# A nanobody against a Spo0A C-terminal domain

A phenylalanine stands in a loop near the target's C-terminus, beside a helical surface of mixed hydrophobic and charged side chains. The target is a Lachnospiraceae protein containing the C-terminal domain of the sporulation initiation factor Spo0A, and the binder is a 121-residue nanobody.

Target sequence: MTKMTKEDALIREIFEPGRKGTQALASAVREAGKLLFEERVAMDDILVTKDIYPVVARQLGKDSRNIARQVERLANQCWDGMDEEQKKRYIGKELKDIRAPKDVIFYLAFYVRFRQGFYRVLEKEPGLLFGKRDS

Starting nanobody: EVQLVESGGGLVQPGGSLRLSCAASGSDFEVLVMAWYRQAPGKGRELVAGISESGSTVYADSVKGRFTISRDNAKNTLYLQMNSLRPEDTAVYYCAFRLLGLPTGRIRRYWGQGTLVTVSS

The two are predicted to dock like this:
């Protein structure tokens, strides 16, 4: 069965059609979405290196360090491949040349869930960002 | 360089009121979201209230109905109006801003140094 997840579909929309090797980023985005929207963990309470990468590594049968490198490389490529209109659409602000691969994971997770850019959602739902405690 | 400066803390009786302010200094940034946190002695830092760029708010359950967060976008200043203060509100209050730096577009969270609020008779 070739059922494509919403995360896979979004990533393919951003990358060139037929691009291989994007599964690690799609899995990281899916795990972020589970934490944010199913488990209701605020974004500021999520530690990507502790809460996301090890889970993705276990899912894909790979080393966590390798997954971290691969996801961050893919996230940077995703960022570099988006034009200004795509950044407005998927993120909700026209951000200049900045590489923050961990943030890209969350931008994509918000877009998958809401079909609105992260900063558009945040204007209505600031509680999704602010943790109840900051350790 | 961006700096956040809290003010308005002090000693107040139970049932009293205080207004905290936090001003961002510096240039070449856009303020995205702002929040107040507090840390009581021997406890971890906790969210008190947050506010988005458009003015949407979130409050901790313990302060709903008593505290009001607001912002002045023209002055890059965040406020916390604290009414009906209780001894358990005693804490160091910190502001936190999430800023978009210009022209780089880099997003960073900044913290103030804190202002002490003491509620006692």

Every structure and binding effect described here comes from prediction rather than experiment. Numbering is sequential along each chain, with no antibody scheme applied. Each step mutates the working design, meaning the best nanobody up to that point.

## Around the target's Glu123, Phe130 and Tyr119

Step 1 combines p.Val33Trp, p.Ser52Trp, p.Thr57Phe and p.Ile107Leu. In CDR1, Val33 rests on the target's Phe130. In CDR2, Ser52 hydrogen-bonds to the target's Glu123 backbone and Thr57 grazes its Pro126, while Ile107 in CDR3 meets its Tyr119. The variant ranks far lower and cannot be placed reliably. Three new aromatic rings may crowd the interface, but no single mutation can be blamed.

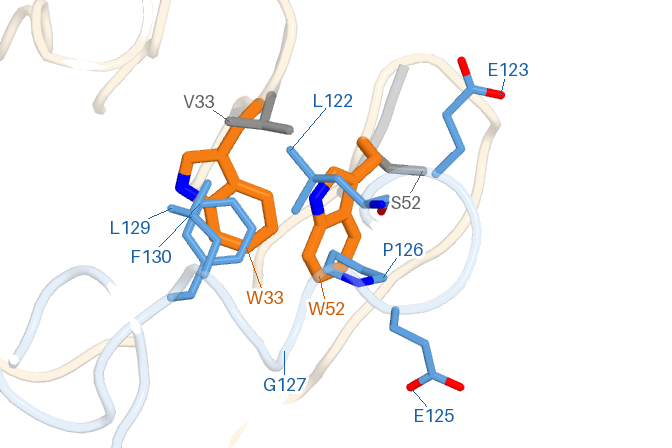
p.Ser52Trp and p.Val33Trp overlaid on the earlier pose near Glu123, Pro126 and Phe130, with old side chains gray, new ones orange and target residues blue. These views use one predicted model apiece and draw its polar contacts as dashes; the description keeps to bonds found in a majority of the models.

Step 2 makes p.Val58Phe, at a CDR2 valine lying against the target's Gly127. Predicted affinity falls sharply, and the binding mode becomes uncertain. A glycine lets a partner come close to the backbone, so there is probably little room for a ring.

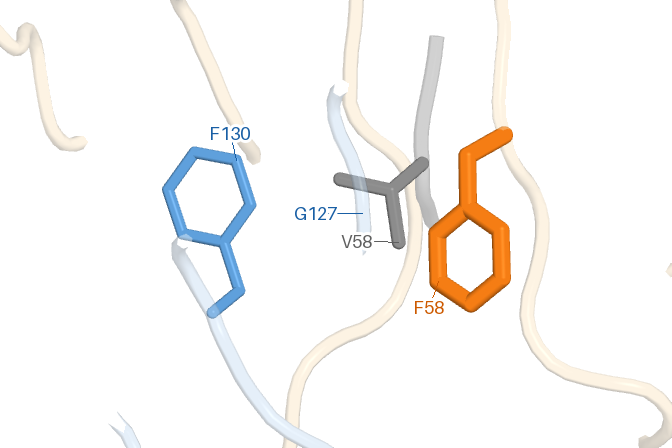
p.Val58Phe with the target's Gly127 and Phe130.

Step 3, p.Ile107Tyr, replaces the CDR3 isoleucine that touches the target's Tyr119. The variant underperforms in silico. It has no dependable pose to inspect, though a rigid ring with a polar tip may fit here less well than an aliphatic chain.

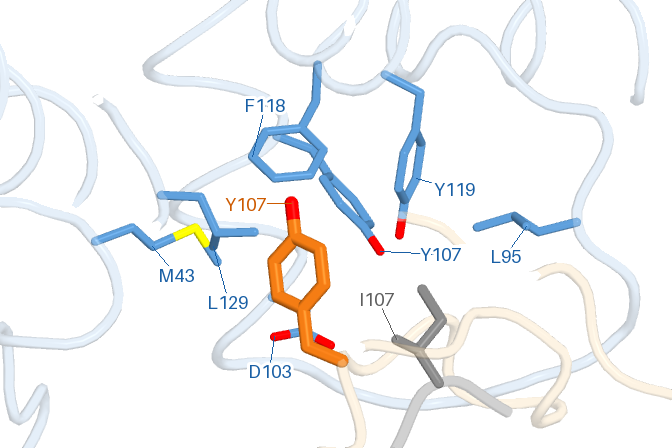
p.Ile107Tyr overlaid on the earlier pose, near the target's Phe118 and Tyr119.

Step 4 is p.Ser54Arg, at a CDR2 serine that leans on the target's Glu123 and hydrogen-bonds to its backbone. By the model, this nanobody is much less likely to bind. Arginine looks like a natural partner for glutamate, but no trustworthy complex emerges, and the loss remains unexplained.

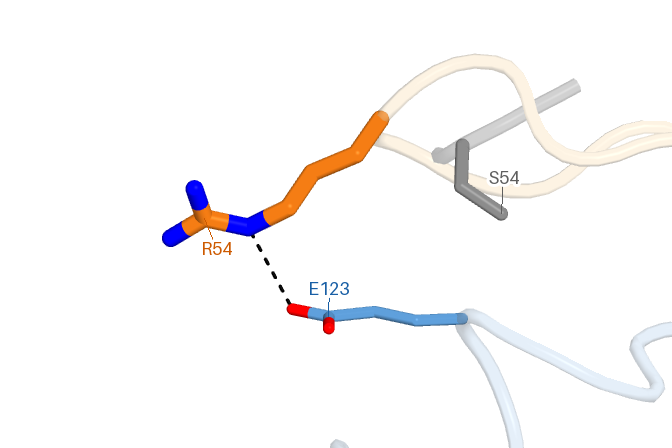
p.Ser54Arg beside the target's Glu123.

Step 5 brings together p.Ala35Phe, p.Ser54Ala, p.Ser56Gly and p.Thr57Ile. Ala35 in CDR1 contacts the target's Phe130, both serines bond to its Glu123 backbone, and Thr57 skims its Pro126. The combination is expected to reduce affinity greatly, and its placement is unresolved. Crowding at Phe130 and the loss of CDR2 hydroxyls are both plausible causes.

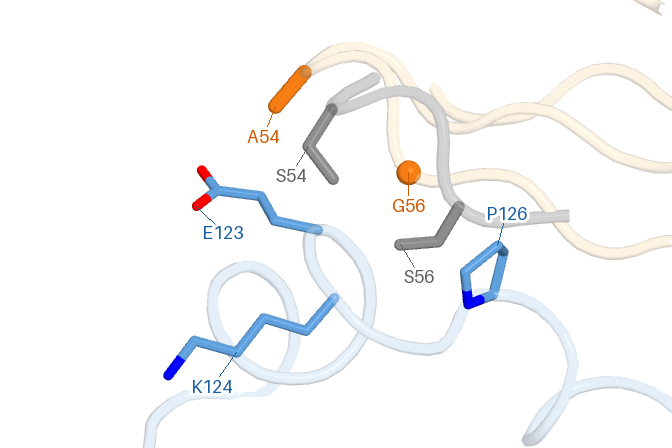
p.Ser56Gly and p.Ser54Ala with the target's Glu123, Lys124 and Pro126.

Step 6 introduces p.Leu32Ile, p.Ser56Asn, p.Arg98Tyr and p.Leu99Ile. Leu32 in CDR1 touches the target's Tyr119, and Ser56 bonds to its Glu123 backbone while contacting Lys124 and Pro126. In CDR3, Arg98 forms a salt bridge with the target's Asp44 and meets its Leu129, whereas Leu99 has no lasting partner. This variant outperforms the start in silico and becomes the working design.

Ile32 keeps the Tyr119 contact, Asn56 keeps the backbone bond and Lys124, and Ile99 still has no partner. Tyr98 gives up the salt bridge and lies against the target's Leu129 and Phe130, the latter now also reached by the binder's Val58. In the framework, Arg45 loses its bridge to the target's Asp134, and Leu47 leaves its Lys132. Better cover of the hydrophobic patch may outweigh these losses, although the credit belongs to the mutations as a set.

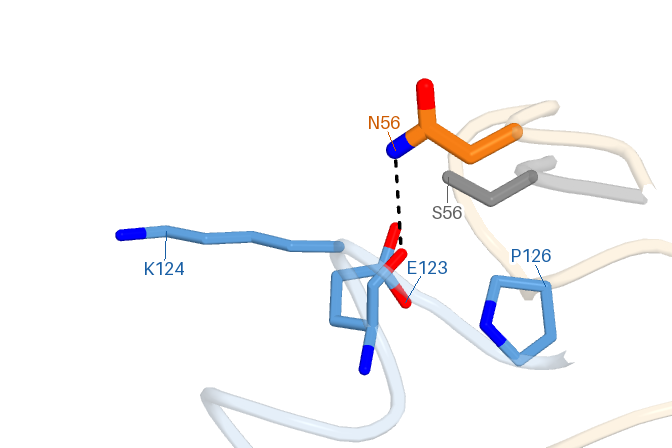
p.Ser56Asn with the target's Glu123, Lys124 and Pro126.

## CDR2 and the target's Glu123

Step 7 makes p.Glu53Leu. The binder's Glu53 hydrogen-bonds through its backbone to the target's Glu123, which brings like charges close together. Predicted affinity is essentially unchanged, so Glu53 stays. Leu53 makes no persistent contact, the binder's Ser52 loses a bond to the Glu123 side chain, and Ser54 gains one to that residue's backbone. Relief of repulsion may simply offset the lost contacts.

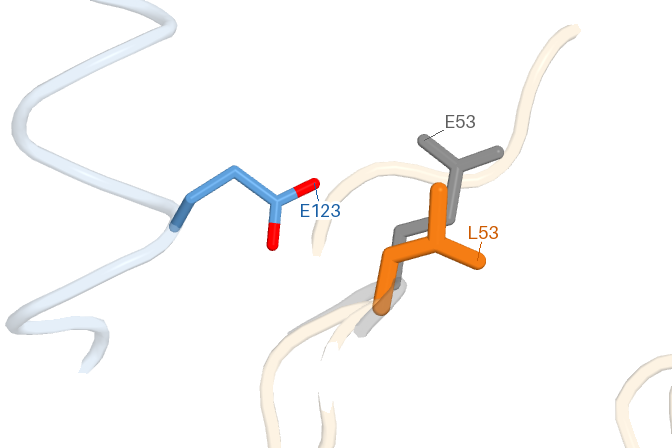
p.Glu53Leu near the target's Glu123.

Step 8, p.Ser52Gly, removes a side chain that sits against the target's Glu123 and Pro126, at a residue bonded to both the backbone and the side chain of Glu123. The variant ranks lower. Gly52 only brushes Pro126, and the binder's Ser54 also loses its backbone bond to Glu123. The serine probably helps hold the surrounding turn in position.

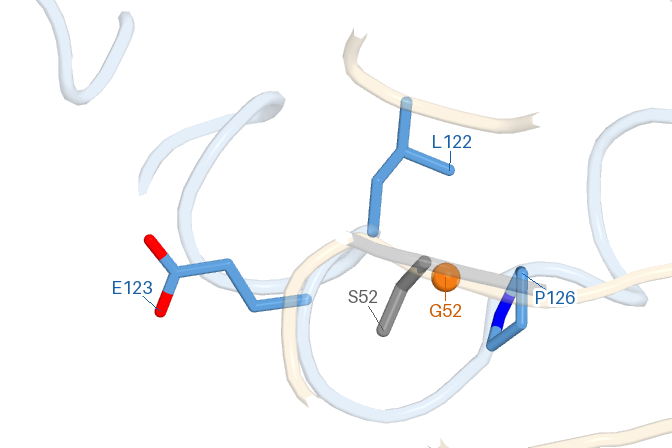
p.Ser52Gly with the target's Leu122, Glu123 and Pro126.

Step 9 applies p.Ile51Thr to a CDR2 residue in only glancing contact with the target's Pro126. The two designs rank about level, and Ile51 is retained. Thr51 has no regular contact, which suggests that this position contributes little directly.

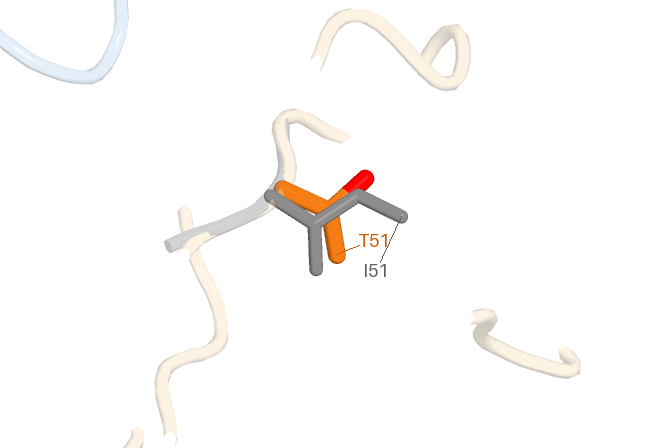
p.Ile51Thr, with no target residue near enough to be drawn.

## The CDR3 and CDR2 sides of the site

Step 10 is p.Arg109Asn, at a CDR3 arginine salt-bridged to the target's Asp44. The model finds binding about as likely as before, and the mutation is not kept. Asn109 hydrogen-bonds to Asp44, and the binder's Val58 picks up the target's Lys132. The charge pair seems dispensable, perhaps because water competes for it.

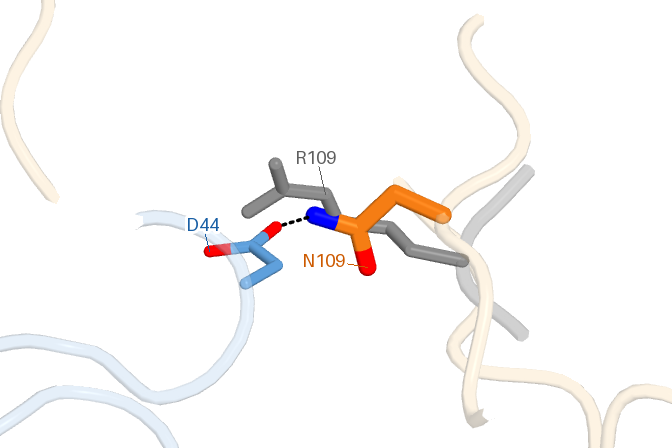
p.Arg109Asn beside the target's Asp44.

Step 11 makes p.Ser52Pro, again replacing the serine bonded to the target's Glu123. Predicted affinity falls. Pro52 touches the target's Pro126 but makes no hydrogen bonds, and the binder's Ser54 loses its own bonds to Glu123. Proline, like glycine, lacks a hydroxyl, which supports the idea that a small polar side chain organizes this turn.

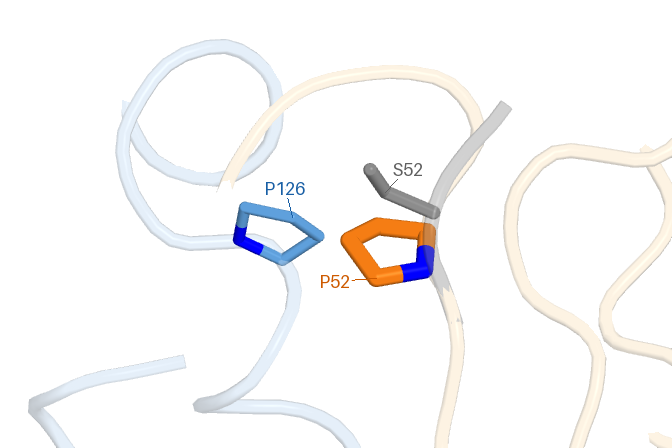
p.Ser52Pro near the target's Pro126, with the old binder overlaid on the new pose.

Step 12 tests p.Ile107Leu alone, where the isoleucine now contacts the target's Phe118 and Tyr119. The mutation is expected to enhance affinity and joins the working design. Leu107 touches the same rings, while the binder's Val33 loses the target's Phe130, so the contacts do not explain the gain. Leucine's branch, farther from the backbone, may fit better. Its presence in step 1 shows how a group of mutations can mask a useful one.

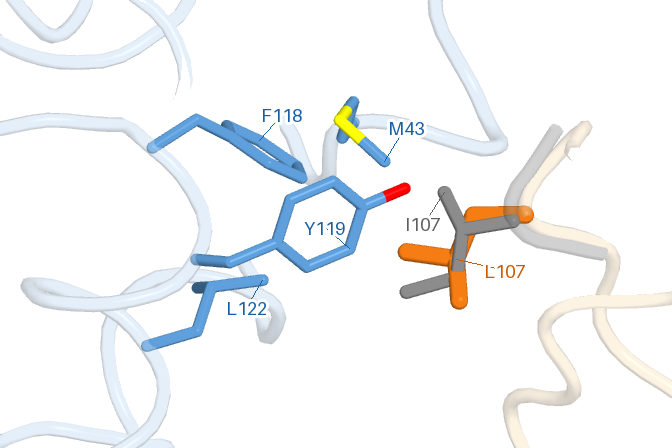
p.Ile107Leu with the target's Met43, Phe118, Tyr119 and Leu122.

Step 13 is p.Ser54Leu, at a serine that hydrogen-bonds to the target's Glu123 through both backbone and side chain. The variant performs about equally in silico, and Ser54 remains. Leu54 preserves the backbone bond and rests against Glu123, while the binder's Asn56 gains a bond to the glutamate, possibly compensating. Since leucine fits, bulk alone is unlikely to explain the result with arginine.

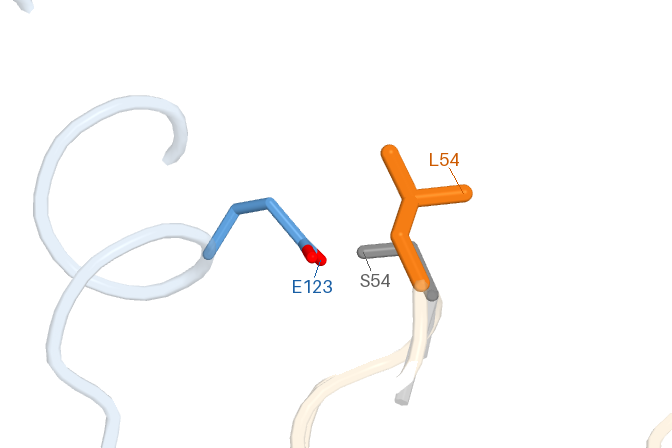
p.Ser54Leu beside the target's Glu123.

Step 14, p.Arg109Leu, changes the arginine paired with the target's Asp44. Predicted affinity holds steady, and the working design is unchanged. Leu109 touches Asp44 without any polar bond. The binder's Val33 regains the target's Phe130 and Tyr98 reaches its Met43, while Leu107 slips off its Tyr119. Position 109 appears to need neither a charge nor a hydrogen bond.

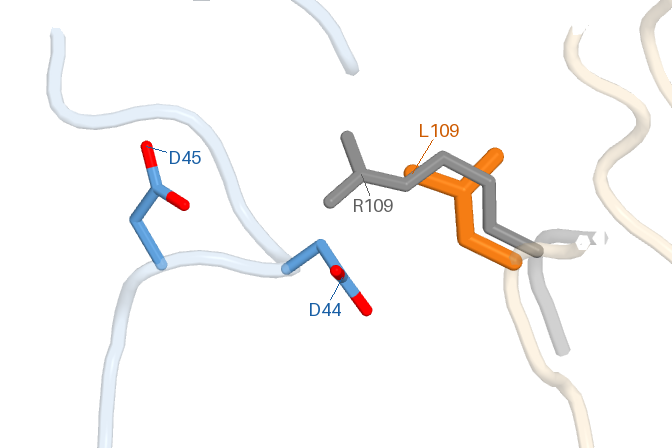
p.Arg109Leu with the target's Asp44 and Asp45.

## The target's Leu95 loop and Glu123 helix

Step 15 makes p.Gly105Asp in CDR3, where the glycine only skirts the target's Leu95, Ile98, Tyr107 and Tyr119. The variant ranks higher and is carried forward. Asp105 lies against Leu95 and hydrogen-bonds to the backbone of the target's Lys96 and Asp97. A short carboxylate suits exposed backbone amides and probably anchors the two loops together. The gain comes despite the binder's Arg106 now sitting near the like-charged Lys102 of the target.

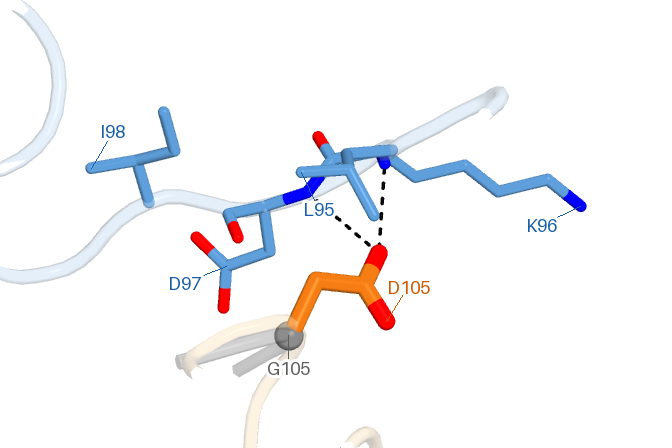
p.Gly105Asp with the target's Leu95, Lys96, Asp97 and Ile98.

Step 16 repeats p.Ser54Leu on the updated working design, whose serine still bonds to the target's Glu123. The ranking again hardly moves, and serine stays. As before, Leu54 keeps the backbone bond and the binder's Asn56 adds one to Glu123, so the Ser54 hydroxyl looks replaceable.

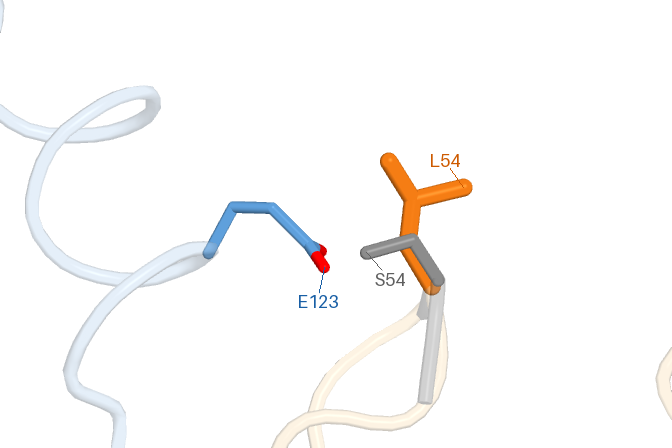
p.Ser54Leu and the target's Glu123.

Step 17 combines p.Ile32Met, p.Ser52Ile, p.Asn56Ser and p.Leu100Asp. Ile32 touches the target's Tyr119, Ser52 and Asn56 bond to its Glu123, and Leu100 in CDR3 nestles among its Lys93, Leu95 and Tyr119. The variant underperforms badly in silico and is set aside.

The nanobody shifts on the target. Met32 keeps Tyr119 and Ser56 keeps the Glu123 backbone bond, but Ile52 trades its hydrogen bonds for contact with the target's Leu122. Asp100 leaves its hydrophobic neighbors for a salt bridge with the target's Arg99, and the target's Lys93 switches from the binder's Glu30 to Glu53. The new charge pairs apparently cannot replace the Ser52 bonds and Leu100 contacts, though the individual effects are not separable.

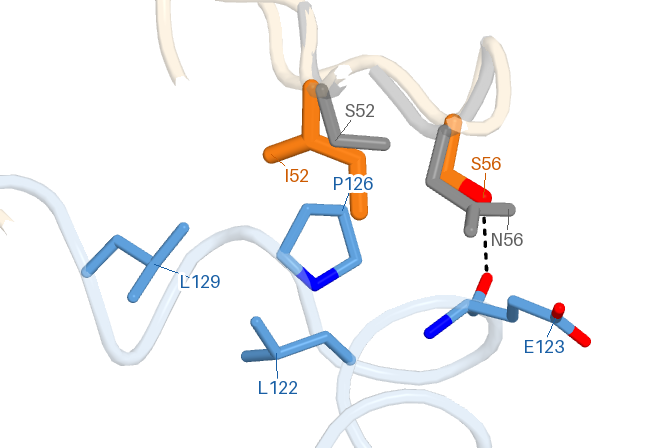
p.Ser52Ile and p.Asn56Ser near the target's Leu122, Glu123 and Pro126, with the old binder overlaid on the new pose.

Step 18 joins p.Asn56Glu, p.Tyr98Pro, p.Leu100Asn and p.Asp105Thr. Asn56 bonds to the target's Glu123 backbone, Tyr98 covers its Leu129 and Phe130, Leu100 meets its Lys93, Leu95 and Tyr119, and Asp105 holds its loop backbone. By the model, this nanobody is less likely to bind, and it is dropped.

The pose moves here too. Pro98 retains Leu129 and Phe130, but Glu56 touches the target's Lys124 and Pro126 without the backbone bond. Asn100 scarcely reaches Tyr119, and Thr105 has no stable partner. A looser CDR3 grip is a likely contributor, though none of the mutations is isolated.

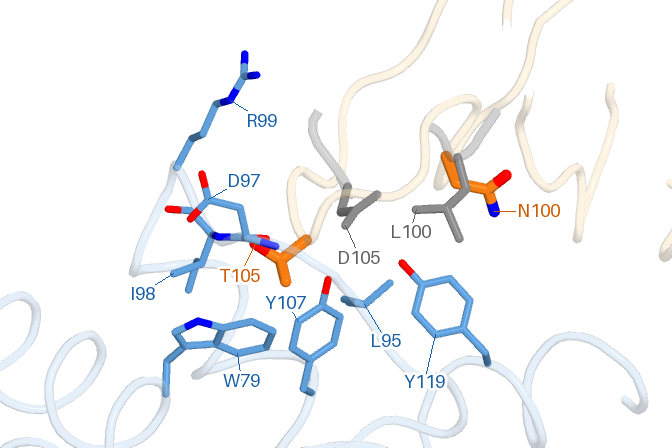
p.Asp105Thr and p.Leu100Asn with the target's Leu95, Asp97, Ile98 and Tyr119.

## What the target asks of a binder

The best design comes from step 15 and carries p.Leu32Ile, p.Ser56Asn, p.Arg98Tyr, p.Leu99Ile, p.Gly105Asp and p.Ile107Leu. It ranks far above the start, and its interface is predicted with confidence.

Final nanobody: EVQLVESGGGLVQPGGSLRLSCAASGSDFEVIVMAWYRQAPGKGRELVAGISESGNTVYADSVKGRFTISRDNAKNTLYLQMNSLRPEDTAVYYCAFYILGLPTDRLRRYWGQGTLVTVSS

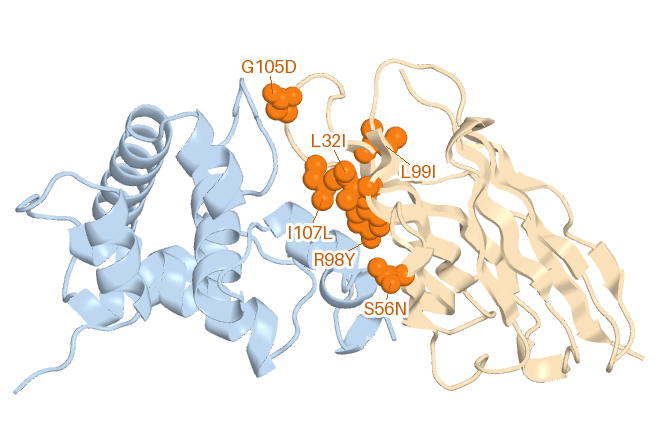
The whole final complex, with the target pale blue, the binder pale orange and side chains that differ from the start as orange spheres.

The predictions favor close-fitting hydrophobic cover. The binder's Ile32, Leu100 and Leu107 gather around the target's Tyr119, while Val33, Ala35, Val58 and Tyr98, helped by framework Tyr37 and Leu47, cover its surface from Pro126 to Phe130. Among these, single mutations support leucine at 107 and valine over phenylalanine at 58. The others were changed only in groups, or not at all.

They also favor short polar side chains that reach the target's backbone: Ser52 at Glu123, accompanied by Asn56, and Asp105 at Lys96 and Asp97. Binder positions 51, 53 and 109 tolerate the substitutions tried, and the salt bridge to the target's Asp44 appears optional. The changes to avoid, by the model, are replacing Ser52, placing arginine at 54 and adding aromatic rings at 58 or 107. Polar residues at 100 also deserve caution, although that evidence comes only from combined mutations.